# Designing an antibody Fv against a sigma factor 54 DNA-binding domain protein

The target is a bacterial RNA polymerase sigma factor 54 DNA-binding domain-containing protein.

Target sequence: MVNKDGDEISTIEIKKTLKLIIESEDKAKPLSDIELSENLSNKGYKVARRTVSKYREQLDIPVARLRKELQ

Starting Fv, with heavy and light chains each numbered sequentially: VH: EVQLVQSGAEVKKPGESLKISCKGSGYSFTGVLIGWVRQMPGKGLEWMGDIYIGDLKTYYSEKFKVQVTISADKSISTAYLQWSSLKASDTAMYYCARSLSQSQLAFGYWGQGTLVTVSS VL: DIVMTQTPLSLSVTPGQPASISCRSSQSLLNDDLIEVLHWYLQKPGQSPQLLIYEASNRFEGVPDRFSGSGSGTDFTLKISRVEAEDVGVYYCMQQLEDPNTFGQGTKVEIK

All structures and outcomes described here come from computation, and none has been measured in an experiment.

## The light-chain loops and heavy CDR-H2

Round 1. What happens when heavy Y52A is combined with light D33Q?

Result: The modelled interface deteriorates sharply. In the starting design, heavy Y52 in CDR-H2 hydrogen-bonds to target D60 and rests against P62 and L66. Light D33 in CDR-L1 nestles among target S32, D33, I34 and R49, hydrogen-bonding to the backbone of target D33 and I34. The variant cannot be placed reliably on the target, and this round cannot separate the two replacements.

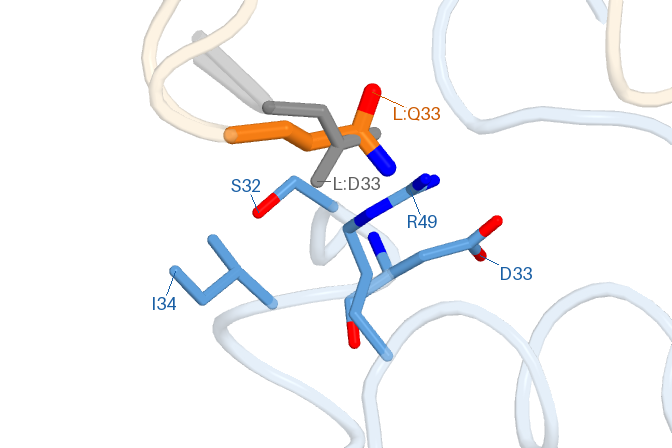
Light D33Q beside target S32, D33, I34 and R49, with the old side chain gray, the new one orange and target residues blue. The close-ups each come from a single predicted structure, whose polar contacts are dashed; the discussion ignores those that don't recur across predictions.

Round 2. How does light N101G, in CDR-L3, compare with the starting design?

Result: Predicted binding is about the same. The asparagine only grazes target R65, so glycine, which makes no lasting contact, probably gives up little. Heavy S103 also loses its packing against target E57, at no evident cost.

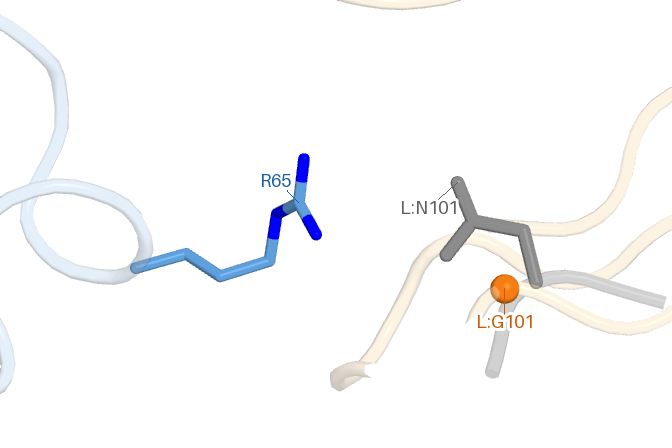
Light N101G near target R65.

Round 3. What do light D99S and light N101Y do together?

Result: The modelled interface holds roughly level. Serine gives up the salt bridge from light D99 to target R65, while the tyrosine lies against that arginine and hydrogen-bonds to it. Heavy L105 also reaches R65, and heavy Q102 trades its hydrogen bond to target D60 for packing there and a backbone hydrogen bond with target V63. Gains and losses may cancel, and neither replacement is kept.

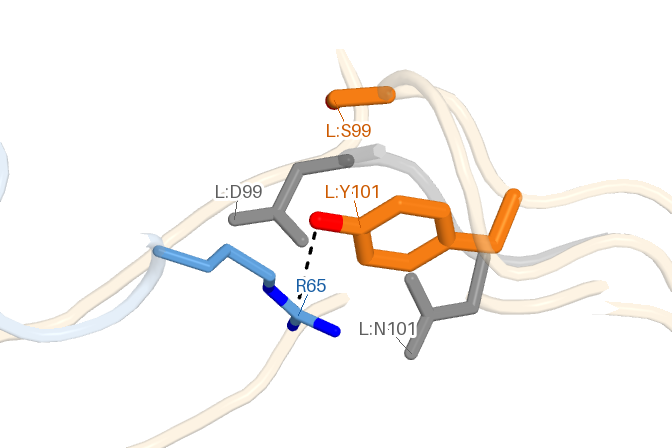
Light D99S and N101Y around target R65.

Round 4. How does the design respond to heavy Y59M with heavy S103I?

Result: The pair is predicted to diminish binding. Heavy Y59 in CDR-H2 leans on target L66 and hydrogen-bonds to its backbone, whereas methionine finds no stable partner. In CDR-H3, heavy S103 hydrogen-bonds to target R56 and E57, but isoleucine, lacking a hydroxyl, merely rests against E57. Heavy Q102 also loses its bond to target D60. Either replacement could be responsible.

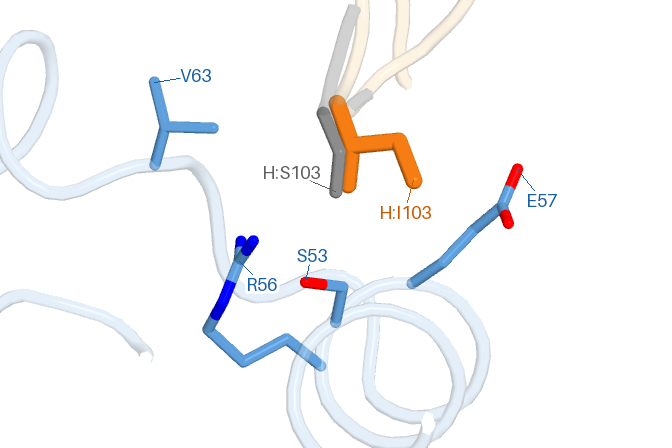
Heavy S103I among target S53, R56, E57 and V63.

## The CDR1 loops of both chains

Round 5. What is the effect of light D33T?

Result: The modelled interface deteriorates severely, and no dependable binding orientation emerges. Aspartate's carboxylate is well suited to accepting hydrogen bonds from backbone NH groups, such as those of target D33 and I34. Threonine, neutral and branched close to its backbone, probably cannot reproduce that arrangement.

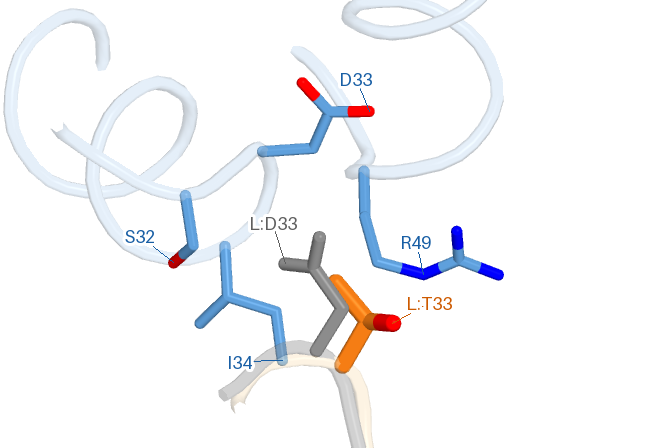
Light D33T with target S32, D33, I34 and R49.

Round 6. What follows from heavy G31Y, in CDR-H1?

Result: Predicted binding hardly changes, so the glycine stays. Tyrosine turns a marginal contact with target D60 into real packing, but heavy Q102 loses its hydrogen bond to the same residue. One contact may simply offset the other.

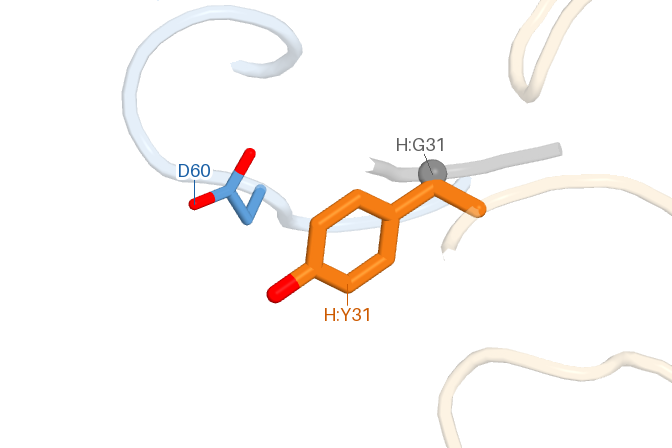
Heavy G31Y next to target D60.

Round 7. How does light D33W fare?

Result: This replacement is predicted to diminish binding greatly. The complex is too uncertain for new contacts to be read. A bulky indole is probably hard to fit where aspartate sits between target S32, I34 and R49, and it cannot accept the same backbone hydrogen bonds.

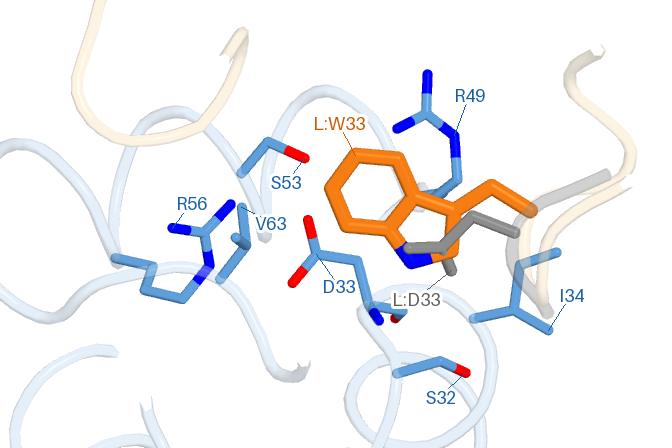
Light D33W laid onto the earlier design's pose, with target residues including S32, D33, I34 and R49.

Round 8. What does the neighbouring replacement light D32L do?

Result: The modelled interface deteriorates. Aspartate and leucine both only skim target S32 and I34, so the contacts do not explain the decline.

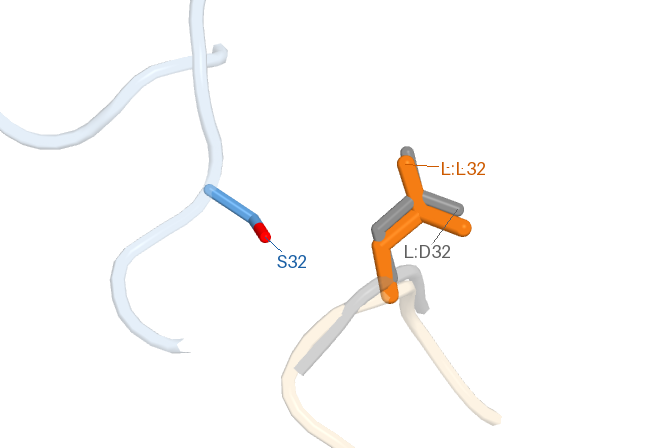
Light D32L near target S32.

## Heavy CDR-H3 and its partner loops

Round 9. What comes of heavy Q102W?

Result: Predicted binding diminishes steeply, and the starting design remains the best design so far. Glutamine lies along target E57 and hydrogen-bonds to D60, while the tryptophan variant has no trustworthy placement. A broad, rigid ring may not fit a space occupied by a slender, flexible chain.

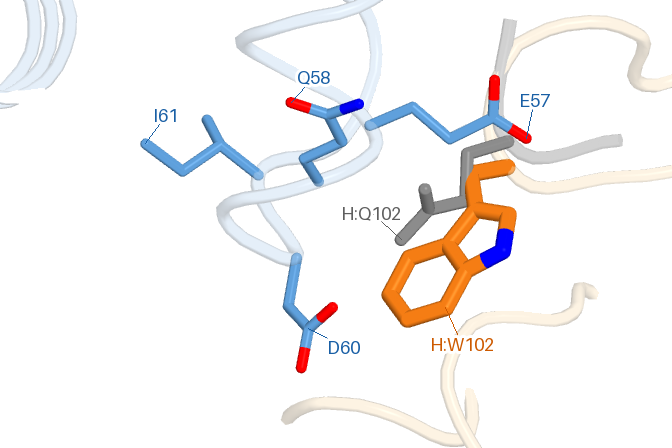
Heavy Q102W with target E57, Q58, D60 and I61.

Round 10. What happens with heavy Y59W and heavy S103T together?

Result: The modelled interface improves, and both replacements enter the best design so far. Tryptophan keeps an aromatic surface against target L66, though the hydrogen bond to that residue's backbone goes. Threonine retains a hydroxyl and the bonds to target R56 and E57. Heavy Q102 also gains a backbone-to-backbone hydrogen bond with target V63. The contrast with round 4 suggests that the ring, the hydroxyl or both matter, but neither replacement can be credited alone.

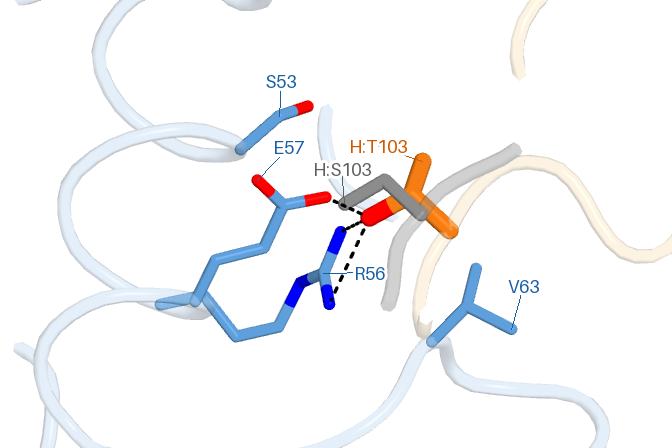
Heavy S103T among target S53, R56, E57 and V63.

Round 11. How does light N101Q affect this updated design?

Result: The modelled interface is essentially unchanged, and the replacement is not kept. In the best design so far, light N101 hydrogen-bonds to target R65, while the longer glutamine only brushes it. Together with rounds 2 and 3, this suggests a tolerant position.

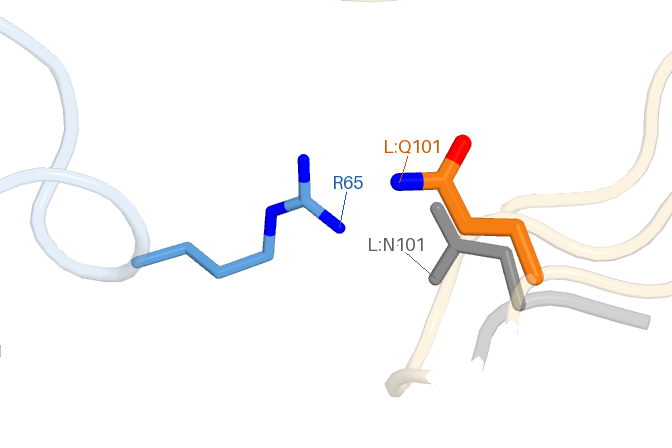
Light N101Q near target R65.

Round 12. What is the effect of pairing heavy K57R with light D33Q?

Result: Together they are predicted to diminish binding drastically, leaving the Fv's position on the target unresolved. Before the change, heavy K57 forms a salt bridge with target E69, and light D33 hydrogen-bonds to target S32 and the backbone of target D33 and I34. Rounds 5 and 7 make loss of the aspartate a plausible cause, although the arginine may contribute despite keeping the positive charge.

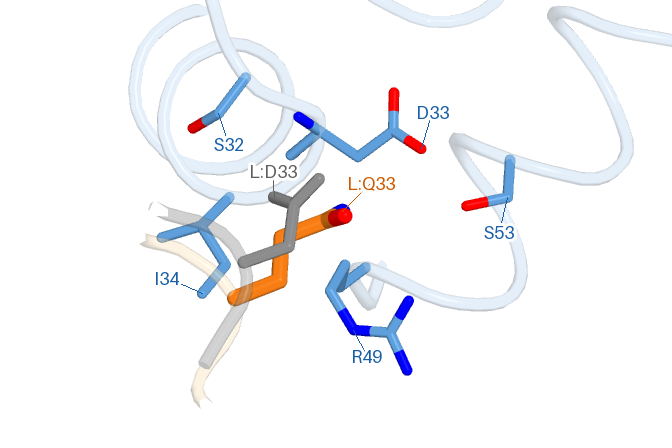
Light D33Q laid onto the earlier design's pose, with target S32, D33, I34, R49 and S53.

Round 13. What does heavy T103Q do?

Result: The modelled interface deteriorates. Glutamine keeps the hydrogen bond to target R56 and adds one to the backbone of target I61, but it touches E57 without bonding to it. New contacts also form from heavy K57, Q102 and L105 to target L66, P62 and R65, respectively, yet do not compensate. A short hydroxyl side chain engaging both R56 and E57 appears to suit this site better.

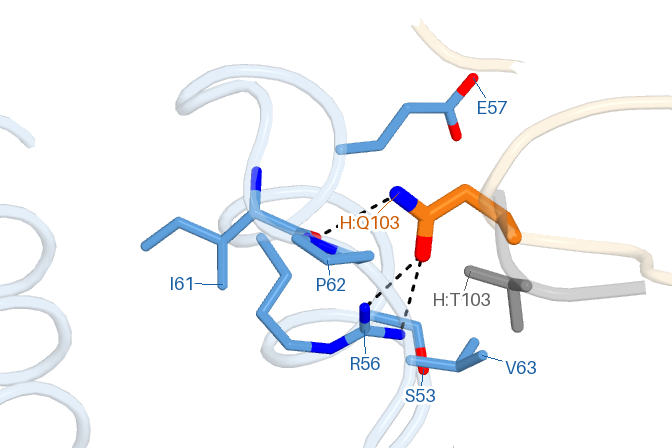
Heavy T103Q with target residues including R56, E57 and I61.

## Along the target from E57 to E69

Round 14. How does light L97V, in CDR-L3, compare?

Result: Predicted binding stays about level, and leucine is retained. It makes only a glancing contact with target R65, which the shorter valine loses, while heavy Q102 picks up packing against target P62. This light-chain position seems peripheral.

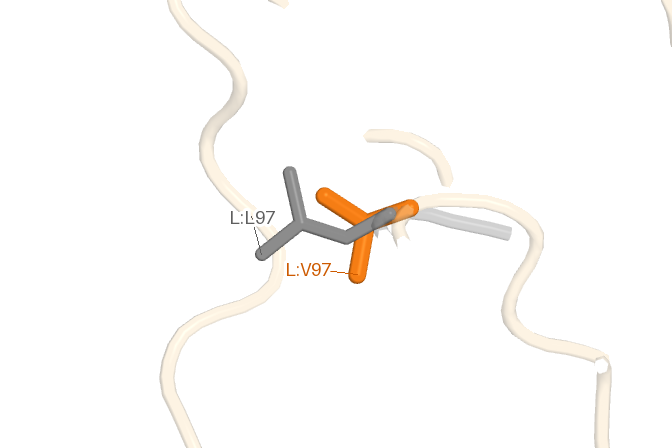
Light L97V, with no target residue close enough to be drawn.

Round 15. What follows from heavy K57I, in CDR-H2?

Result: The modelled interface deteriorates greatly, and no convincing bound arrangement is found. Isoleucine has neither the reach nor the charge for lysine's salt bridge with target E69. Since heavy K57 bonds to the backbone of target K68 in the starting design, its value may lie in offering a long, polar arm to this loop, whichever partner it finds.

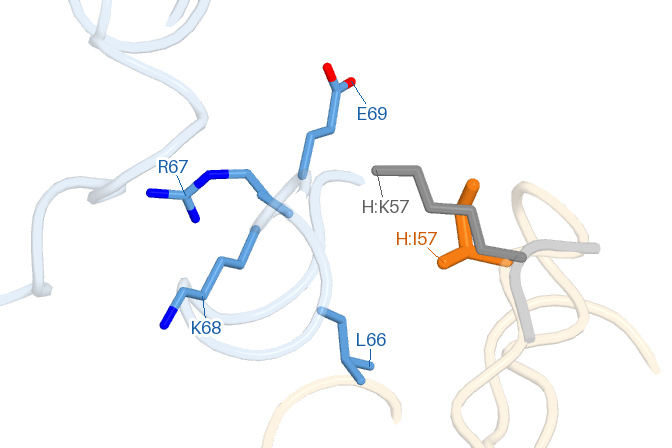
Heavy K57I laid onto the earlier design's pose, with target L66, R67, K68 and E69.

Round 16. How does the design respond to light D99V?

Result: The replacement is predicted to boost binding and joins the best design so far. Valine gives up the salt bridge to target R65 and scarcely reaches that residue, while heavy L105 now settles against it. The bridge may be dispensable because heavy D50 also pairs with R65, which fits the neutral outcome of round 3. That round gains the same leucine contact, however, so the contacts explain this improvement only partly.

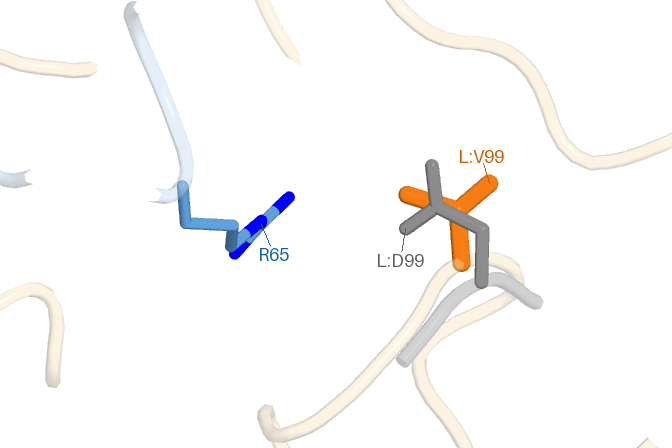
Light D99V near target R65.

Round 17. What comes of heavy Q102M?

Result: The modelled interface improves, and methionine is carried forward. It preserves glutamine's packing against target E57 and the backbone hydrogen bond with V63, and it also lies against target D60 and P62. An unbranched, flexible and less polar chain probably follows this surface more closely than either glutamine or the rigid tryptophan of round 9.

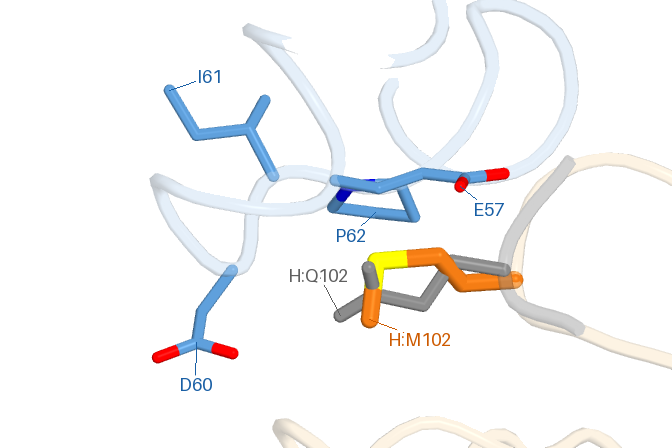
Heavy Q102M with target E57, D60, I61 and P62.

## The whole interface

The best design overall carries heavy Y59W, Q102M and S103T with light D99V, and its modelled interface is both confidently predicted and greatly improved over the start.

Final Fv sequence: VH: EVQLVQSGAEVKKPGESLKISCKGSGYSFTGVLIGWVRQMPGKGLEWMGDIYIGDLKTWYSEKFKVQVTISADKSISTAYLQWSSLKASDTAMYYCARSLSMTQLAFGYWGQGTLVTVSS VL: DIVMTQTPLSLSVTPGQPASISCRSSQSLLNDDLIEVLHWYLQKPGQSPQLLIYEASNRFEGVPDRFSGSGSGTDFTLKISRVEAEDVGVYYCMQQLEVPNTFGQGTKVEIK

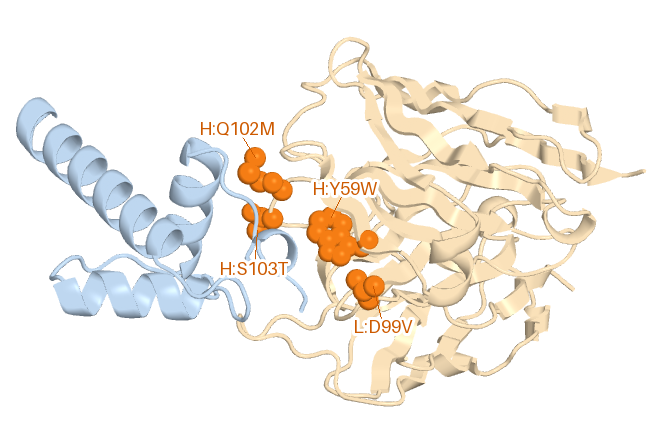
The final complex, with the target pale blue, the binder pale orange and side chains that differ from the start as orange spheres.

The predictions favor aspartate at light 33, hydrogen-bonded to the backbone of target D33 and I34 despite the like charge nearby. Every variant with threonine, tryptophan or glutamine there fares far worse, although glutamine appears only in combinations. They also favor aspartate over leucine at light 32 and lysine over isoleucine at heavy 57.

In heavy CDR-H3, the models prefer a flexible, nonpolar methionine at 102 across target E57, D60 and P62, and a small hydroxyl side chain at 103 for target R56 and E57. They disfavor tryptophan at heavy 102 and glutamine at heavy 103.

Target L66 is covered by heavy L33, Y52, W59 and L105, which suggests keeping leucines and aromatic rings there, though none of these positions is tested alone. Target R65 takes a salt bridge from heavy D50 and a backbone hydrogen bond from light Q96. Around it, light 97 and 101 tolerate the replacements tried, and at light 99 the predictions favor a small hydrophobic valine over a second acidic partner.